Our target is an ASCH domain-containing protein, or possibly one domain of it, from the candidate phyla of bacteria. The site we are looking at centers on a stretch of helix and the loop that follows it.

Here is the target: MDHVAILNKQWKIIPKLLNRQKTIESRWLKNRSAPWDRVRAGDVVYFKEAGEPVTLRAEVSGVEQYESLTSEKIKEIISLYGGEGKIFLNNPDNLDWFLPKRYCILIFIKNVSEIDPFHIDKLGYGTGAAWMCVGDINAVKKI

And here is our starting antibody Fv: VH: QVQLQQPGAEVVKPGASVRLSCKASGYTSTNSAMNWVKQRPGQGLEWIGNIFFYDDFVNHNEKFKSKATLTADTSSSTAYMQLSSLTSDDSAVYYCARHYGFSDLILYWGQGTTLTVSS VL: DVQMTQSPASLSVSVGETVTITCRASENILVYLAWYQQKQGKSPQLLVYAVSFLGAGVPSRFSGSGSGTQYSLKINSLQSEDFGSYYCQHISSIGTTFGSGTKLEIK

Here is the predicted structure of the unmutated complex.
Amino acid sequence: MDHVAILNKQWKIIPKLLNRQKTIESRWLKNRSAPWDRVRAGDVVYFKEAGEPVTLRAEVSGVEQYESLTSEKIKEIISLYGGEGKIFLNNPDNLDWFLPKRYCILIFIKNVSEIDPFHIDKLGYGTGAAWMCVGDINAVKKI
Amino acid sequence: QVQLQQPGAEVVKPGASVRLSCKASGYTSTNSAMNWVKQRPGQGLEWIGNIFFYDDFVNHNEKFKSKATLTADTSSSTAYMQLSSLTSDDSAVYYCARHYGFSDLILYWGQGTTLTVSS
Amino acid sequence: DVQMTQSPASLSVSVGETVTITCRASENILVYLAWYQQKQGKSPQLLVYAVSFLGAGVPSRFSGSGSGTQYSLKINSLQSEDFGSYYCQHISSIGTTFGSGTKLEIK
Repeated sequence: MDHVAILNKQWKIIPKLLNRQKTIESRWLKNRSAPWDRVRAGDVVYFKEAGEPVTLRAEVSGVEQYESLTSEKIKEIISLYGGEGKIFLNNPDNLDWFLPKRYCILIFIKNVSEIDPFHIDKLGYGTGAAWMCVGDINAVKKI
Repeated sequence: QVQLQQPGAEVVKPGASVRLSCKASGYTSTNSAMNWVKQRPGQGLEWIGNIFFYDDFVNHNEKFKSKATLTADTSSSTAYMQLSSLTSDDSAVYYCARHYGFSDLILYWGQGTTLTVSS
Repeated sequence: DVQMTQSPASLSVSVGETVTITCRASENILVYLAWYQQKQGKSPQLLVYAVSFLGAGVPSRFSGSGSGTQYSLKINSLQSEDFGSYYCQHISSIGTTFGSGTKLEIK
């Protein structure tokens, strides 16, 4: 079970993954969509910045999913898991962005390593996808 | 039950080094860090740094970067802190402390090791 | 790194009084604040997390509040078991900081 996480280049997440500052990927959703119910411990995640090749690989060590989020629950999750460089990125004033979300997926990662870069084909996943449940990474690799 | 086991006391001479240990049990996450905290008699808590068991990645408080060396043995779930060039200022209680699950919230504390640096 | 300043440094109070301890951060720390209680001779114990959430088993006479750079811990109707030291903490995966501490003593 392979996945691709697409990162915002401006947040400089790649160095934070490599130095273990960032050990959690989160997805916050108004509606249930990928990767809800599609990521499990033992899955592999490949990381790329938008417009750049894949350069990192990691293993999923655990997953937590929350539905029917309230503002109190969102604040609790952010306090528990949101330390600088984990969930809550470099914009602490962005708390209001989370409040309308109804679903949260926390994806815990380990074994982050650099790999030989490769490009992917996002056809069939939408141009705005931030997480791709690809099954087999070789199915999306470009030659 | 999560438990962090530390020796109760260590007595060492000035100028020596000492290695303090902290054994974790009942804790299954390898992505979480072990933290070390210093408390001098009658003083507050100072964070020394942390170490991730899986890859031995270390974060230091800059104040302690040359004083403390953090290591870990994942197979025994044991973290170590070596303190070098000991002086009377190093006499303190040293706690290990660990997070709740995968969070940044420190919840579990050892009982502390009392280090006495004495001739 | 975030600097955490607590006040008062110590306080002499009687059972039944209401106490407020303050913690000031050098920068906005949002919800990334916890409070710990440390009784004499014991390890610190979690009291409050996410500014205002009580830890497991913590009595409702404790409450936390604040935002931005200013945070408070309030103890209503102080009990004899509440004497000890209190520390705020900036919750961080790197460079975490404890406040200077507040010692509560029996008057």

Numbering runs sequentially along each chain. Antibody residues are marked VH or VL, and unmarked residues belong to the target. Every structure and every shift in binding comes from computation, and none has been checked by experiment. We compare each mutant with the incumbent, the best design so far.

## Mutant 1

We begin in CDR-H3 with VH Tyr100Phe + VH Leu105Pro. The starting antibody has no reliable placement on the target, so we cannot say what the old residues touch. What follows for binding is a predicted impairment. The mutant's placement is just as uncertain, leaving no contacts to explain the loss.

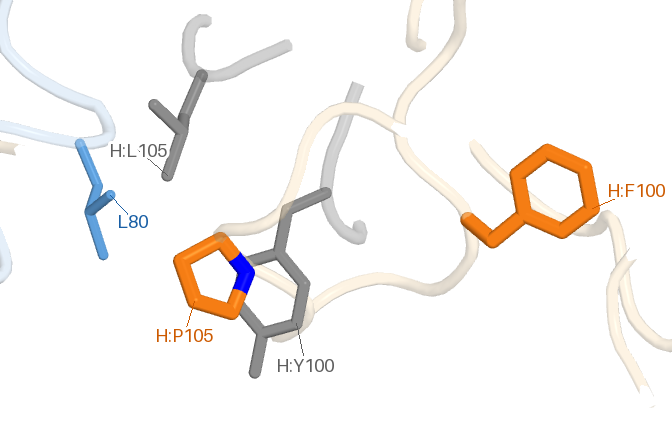
VH Tyr100Phe + VH Leu105Pro near target Leu80, with the old binder laid onto the new pose (old side chains gray, new ones orange, target residues blue). Only one of the repeated predictions is pictured each time, with dashes for its possible hydrogen bonds; a bond that most other predictions lack is treated as absent in the text.

## Mutant 2

Next, VH Phe57Gln + VL Phe53Gly removes aromatic rings from CDR-H2 and CDR-L2, again with no known partners. As far as predicted binding goes, the pair is detrimental. The model still cannot place the antibody, so the cause stays open.

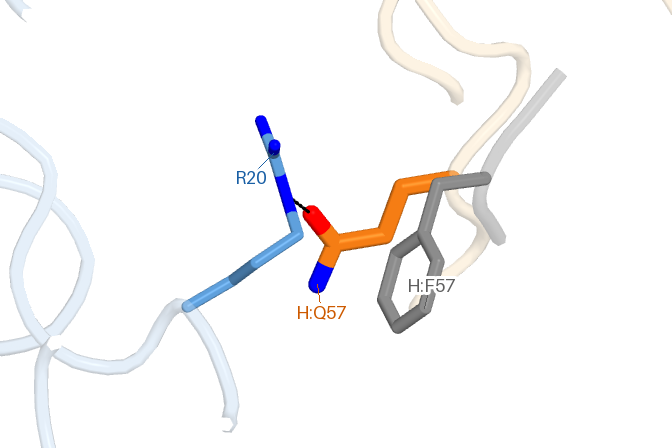
VH Phe57Gln near target Arg20, with the old binder laid onto the new pose.

## Mutant 3

Now we try VH Asp55Glu + VH Phe102Leu + VH Ser103Ala + VL Leu30Lys, across CDR-H2, CDR-H3 and CDR-L1. The modeling suggests that these loosen binding. With no trustworthy complex before or after, we keep the starting design.

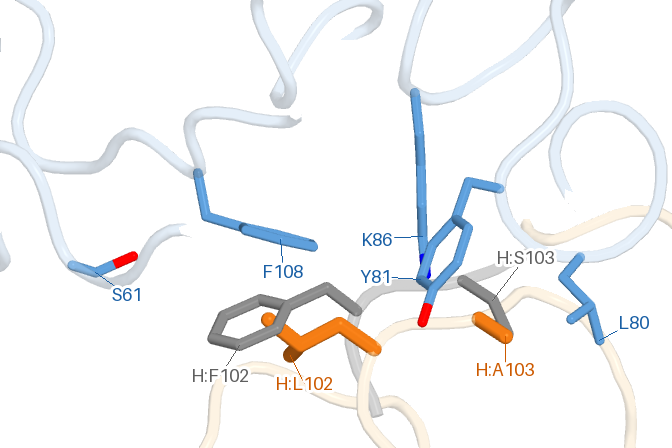
VH Phe102Leu + VH Ser103Ala with target Ser61, Leu80, Tyr81, Lys86 and Phe108.

## Mutant 4

From that same start comes VH Asp55Gln + VH Phe57Tyr + VL Phe53Lys + VL Ile94Val. The predicted effect is strongly favorable, and this becomes the incumbent.

At last we have an interface to read. VL Lys53 forms a salt bridge with Glu76, and VL Val94, in CDR-L3, rests against Glu84. Neither new VH residue holds a consistent contact. Pairing a lysine with an acidic helix residue may help settle the antibody, but we cannot credit any single change.

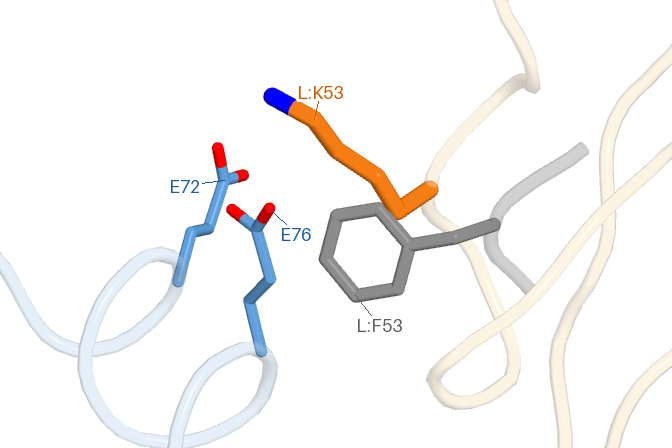
VL Phe53Lys with target Glu72 and Glu76.

## Mutant 5

Consider VL Leu30Gly + VL Lys53Ile. The leucine lies against Pro92 and Asp93, and the lysine makes that salt bridge. We compute tighter binding, and both changes carry forward.

VL Gly30 only grazes Asp93, while VL Tyr32 now reaches Pro92. VL Ile53 lies against Glu72 and Glu76, a reminder that glutamates have nonpolar stems to pack against. So the salt bridge is dispensable here, though the gain could come from either change.

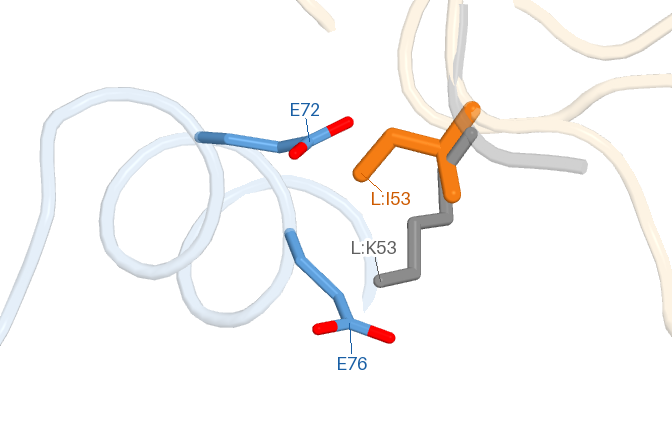
VL Lys53Ile with target Glu72 and Glu76.

## Mutant 6

We turn to VH Phe102Leu + VL Tyr49Ser. The phenylalanine touches Lys86 and Phe108. The tyrosine, a framework residue, hydrogen-bonds to Glu76 and lies against both it and Leu80. The predicted result is a severe impairment.

VH Leu102 keeps only Phe108, and VL Ser49 has no lasting contact. Both side chains shrink, and the lost reach probably costs us, in shares we cannot separate.

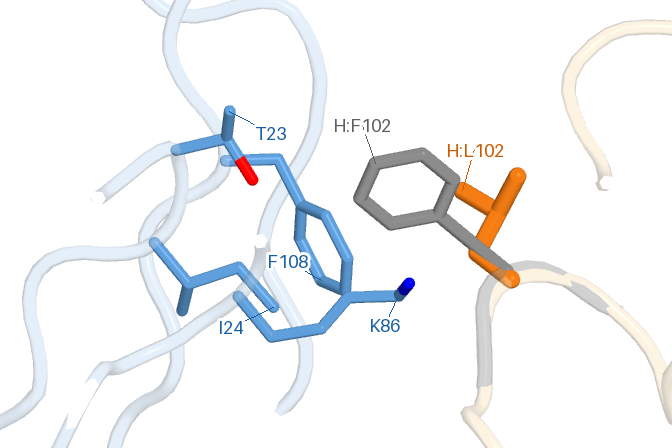
VH Phe102Leu with target Thr23, Ile24, Lys86 and Phe108.

## Mutant 7

VL Val31Tyr enlarges a CDR-L1 residue that sits against Lys75, Ile78 and Ser79 on the helix. For modeled binding, the change is detrimental. The tyrosine retains Lys75 and Ile78 but loses Ser79, which suggests that a compact side chain lets the loop sit closer.

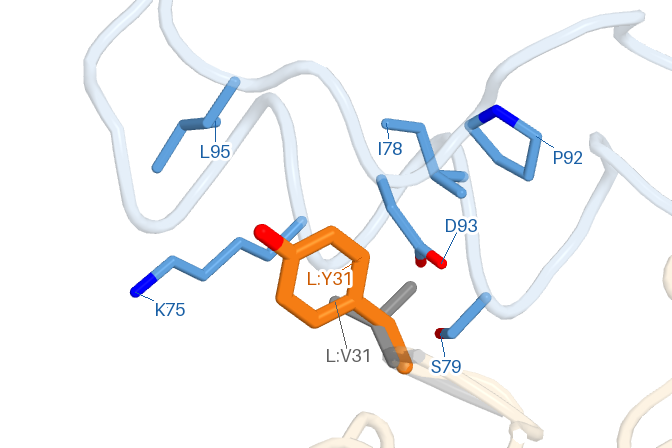
VL Val31Tyr with target Lys75, Ile78, Ser79, Pro92, Asp93 and Leu95.

## Mutant 8

Next door, VL Tyr32Phe removes just a hydroxyl. The tyrosine covers Ile78, Ser79, Gly82, Gly83 and Pro92, and hydrogen-bonds to the backbone of both glycines. The modeled complex suggests that the change tightens binding, so we have a new incumbent.

The ring keeps all its packing partners. The hydrogen bonds to the glycines go, but the backbone of VL Val31 gains one to Ser79. A buried hydroxyl must give up its water, and perhaps this one never repays that cost, or holds the loop slightly out of place.

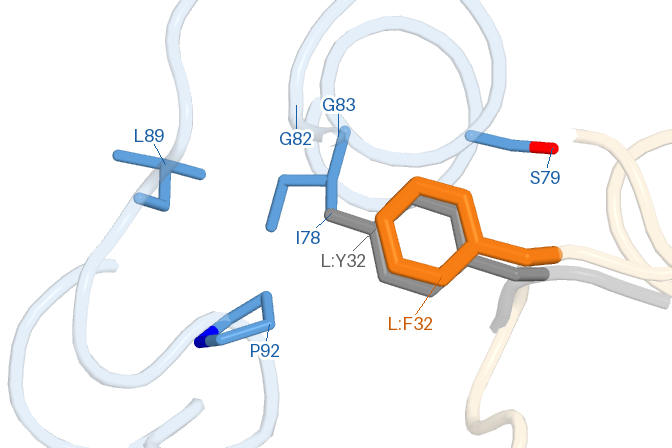
VL Tyr32Phe with target Ile78, Ser79, Gly82, Gly83, Leu89 and Pro92.

## Mutant 9

Now take VH Tyr57Val + VH Asp104Ile + VH Leu105Phe + VL Tyr49Phe. VH Tyr57 has no regular partner. VH Asp104 makes a salt bridge with Lys86 and a backbone-to-backbone hydrogen bond with Leu80. VH Leu105 touches Leu80, and VL Tyr49 holds Glu76 and Leu80. The prediction is strongly unfavorable.

The antibody can no longer be placed reliably. Removing both the charge that pairs with Lys86 and the hydroxyl that meets Glu76 is a plausible cause, but neither is tested alone.

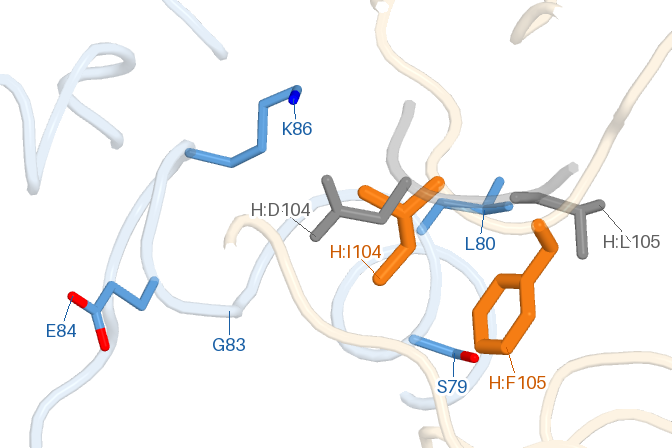
VH Asp104Ile + VH Leu105Phe with target Ser79, Leu80, Gly83, Glu84 and Lys86, the mutant laid onto the earlier design's pose.

## Mutant 10

VL Val31Tyr + VL Phe32Arg alters the neighbors that together cover the end of the helix, the glycines and Pro92. Computed binding is much weaker.

VL Tyr31 touches Lys75 and Leu95, VL Arg32 keeps only Ser79, and VL Ile91 also settles against Ser79. A flexible, charged arginine probably suits this uncharged patch poorly, although the tyrosine is already a predicted liability by itself.

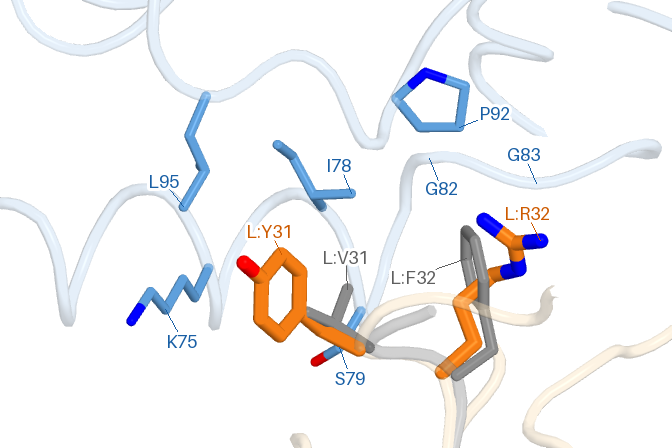
VL Val31Tyr + VL Phe32Arg with target Lys75, Ile78, Ser79, Gly82, Gly83, Pro92 and Leu95.

## Mutant 11

In CDR-L3, VL Ile91Tyr replaces a residue that just brushes Ser79. What follows is a predicted impairment.

The tyrosine does pack against Ser79 and hydrogen-bond to it, and VL Ser93 picks up Gly85. But VL Val31 loses its backbone bond to Ser79. We seem to have traded an existing interaction for a less useful one.

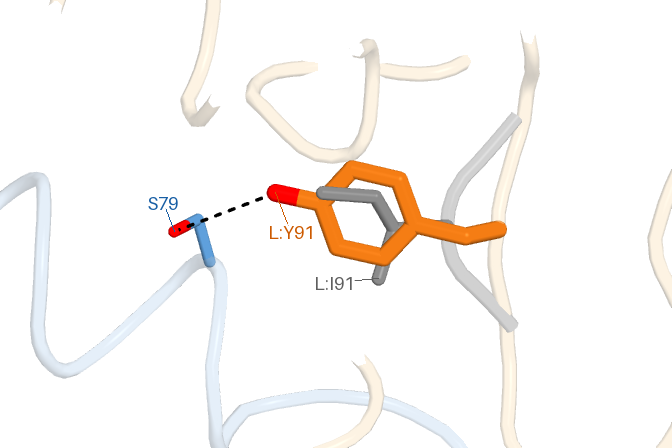
VL Ile91Tyr with target Ser79.

## Mutant 12

VH Ser103Lys changes a small CDR-H3 residue nestled against Leu80 and Tyr81. As far as predicted binding goes, this is highly detrimental. The model loses any dependable placement. Most likely there is no room for a long chain, and a positive charge near Lys86 may add to the trouble.

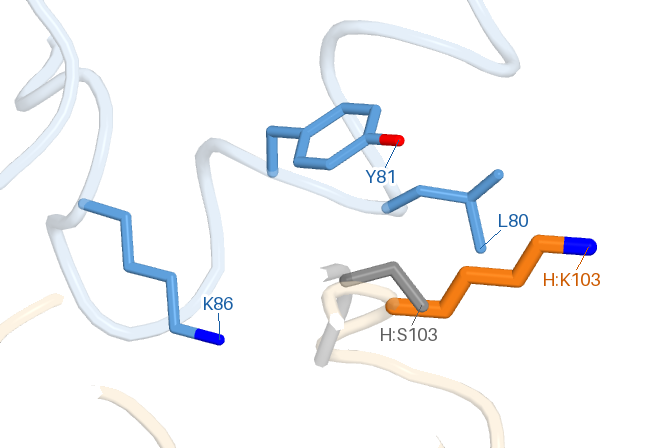
VH Ser103Lys with target Leu80, Tyr81 and Lys86.

## Mutant 13

VH Tyr54Phe takes the hydroxyl off a CDR-H2 residue with no persistent target contact. The model suggests that binding is essentially unchanged, and the incumbent stays. The phenylalanine finds no partner either. Elsewhere, VL Ser93 gains a hydrogen bond to the Glu84 backbone, without evident benefit.

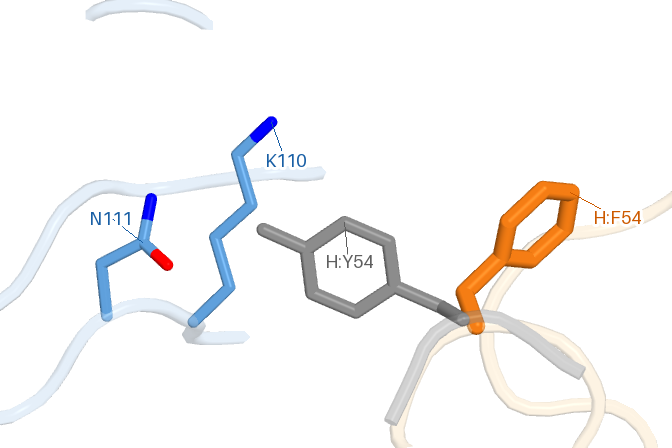
VH Tyr54Phe with target Lys110 and Asn111.

## Mutant 14

We pair VH Ser103Thr + VL Val31Tyr. The serine touches Leu80 and Tyr81, and the valine Lys75, Ile78 and Ser79. The computed effect is strongly unfavorable.

VH Thr103 keeps the serine's partners, but VL Tyr31 holds only Lys75, and the backbone bond to Ser79 is gone. That points toward the tyrosine, though we cannot rule out crowding by the threonine's extra methyl.

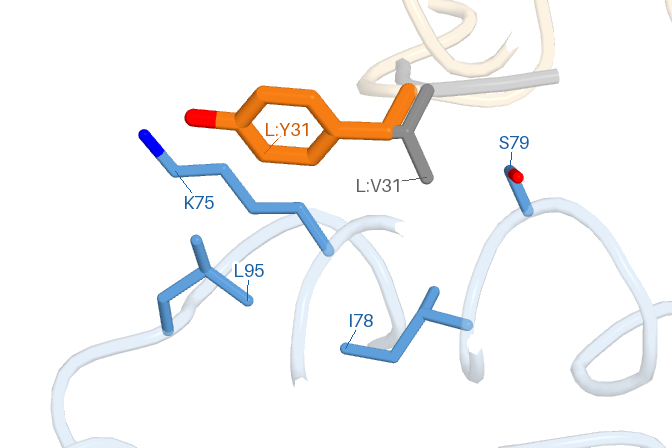
VL Val31Tyr with target Lys75, Ile78, Ser79 and Leu95.

## Mutant 15

VL Val94Asn puts a polar group where the valine leans on Glu84. We compute roughly unaltered binding and keep the valine. The asparagine hardly reaches Glu84, so this contact apparently contributes little.

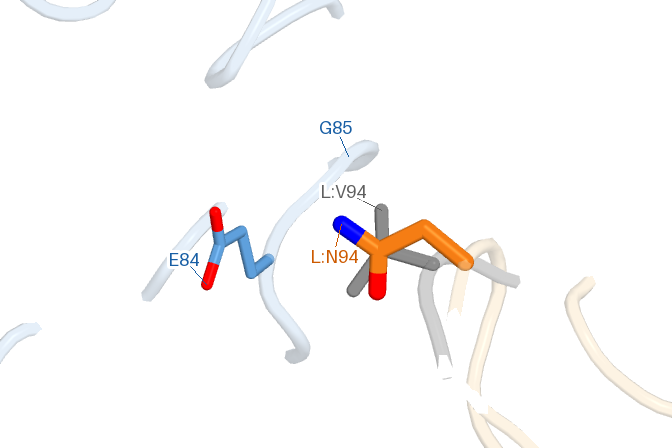
VL Val94Asn with target Glu84 and Gly85.

## Mutant 16

VL Phe32Ile swaps the ring spanning Ile78, Ser79, Gly82, Gly83 and Pro92 for a branched side chain. The predicted consequence is a large impairment.

The isoleucine reaches only the glycines, and the antibody shifts. VH Asp104 gains contacts with Leu80 and Gly83, while VL Ile53 loses Glu72 and VL Val94 loses Glu84. Being hydrophobic is apparently not enough here: the patch seems to need a broad, flat ring.

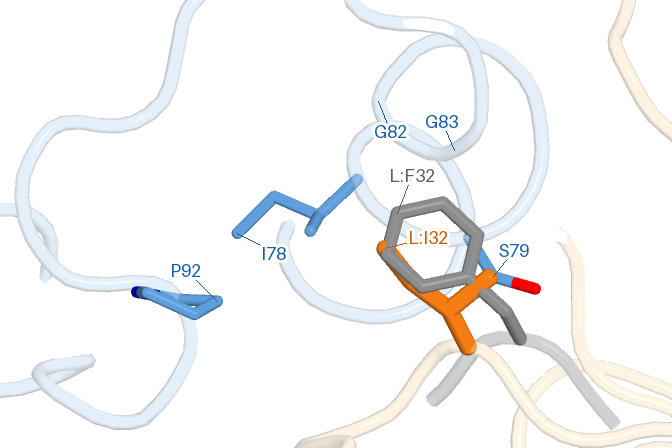
VL Phe32Ile with target Ile78, Ser79, Gly82, Gly83 and Pro92.

## What the target wants

Our best design is mutant 8, with a confidently modeled interface and far better predicted binding than the start. It carries VH Asp55Gln + VH Phe57Tyr + VL Leu30Gly + VL Tyr32Phe + VL Phe53Ile + VL Ile94Val.

Here is its sequence: VH: QVQLQQPGAEVVKPGASVRLSCKASGYTSTNSAMNWVKQRPGQGLEWIGNIFFYQDYVNHNEKFKSKATLTADTSSSTAYMQLSSLTSDDSAVYYCARHYGFSDLILYWGQGTTLTVSS VL: DVQMTQSPASLSVSVGETVTITCRASENIGVFLAWYQQKQGKSPQLLVYAVSILGAGVPSRFSGSGSGTQYSLKINSLQSEDFGSYYCQHISSVGTTFGSGTKLEIK

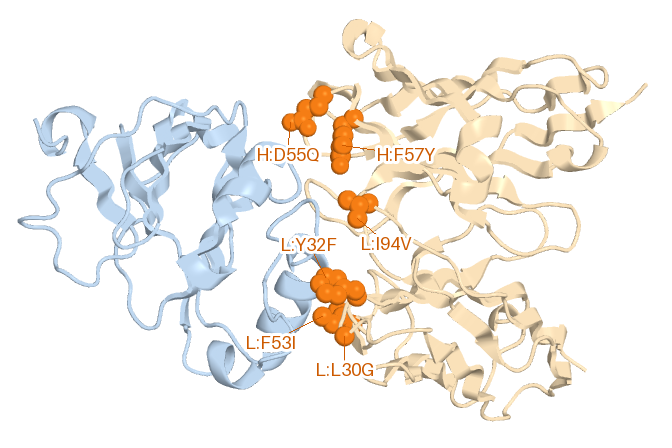
The whole final complex, with the target pale blue, the binder pale orange and the side chains that differ from the start as orange spheres.

So what do the predictions favor? Most clearly, they favor phenylalanine at VL 32, over the glycines and Pro92, and a compact valine at VL 31, whose backbone bonds to Ser79. They also favor a small residue such as serine at VH 103, against Leu80 and Tyr81.

On less direct evidence, they favor keeping VH Asp104 paired with Lys86, VH Phe102 against Phe108, and VH Leu105 against Leu80. The same goes for VL Tyr49 bonded to Glu76, with the nonpolar VL Ile53 nearby. VL Asn28 also hydrogen-bonds to Asp93, but is untested. VH 54 and VL 94 tolerate the changes we try.

The predictions argue against tyrosine at VL 31 or VL 91, lysine at VH 103, and giving up the ring at VL 32. At this site, a close fit to the helix and its loop appears to matter more than an extra polar bond.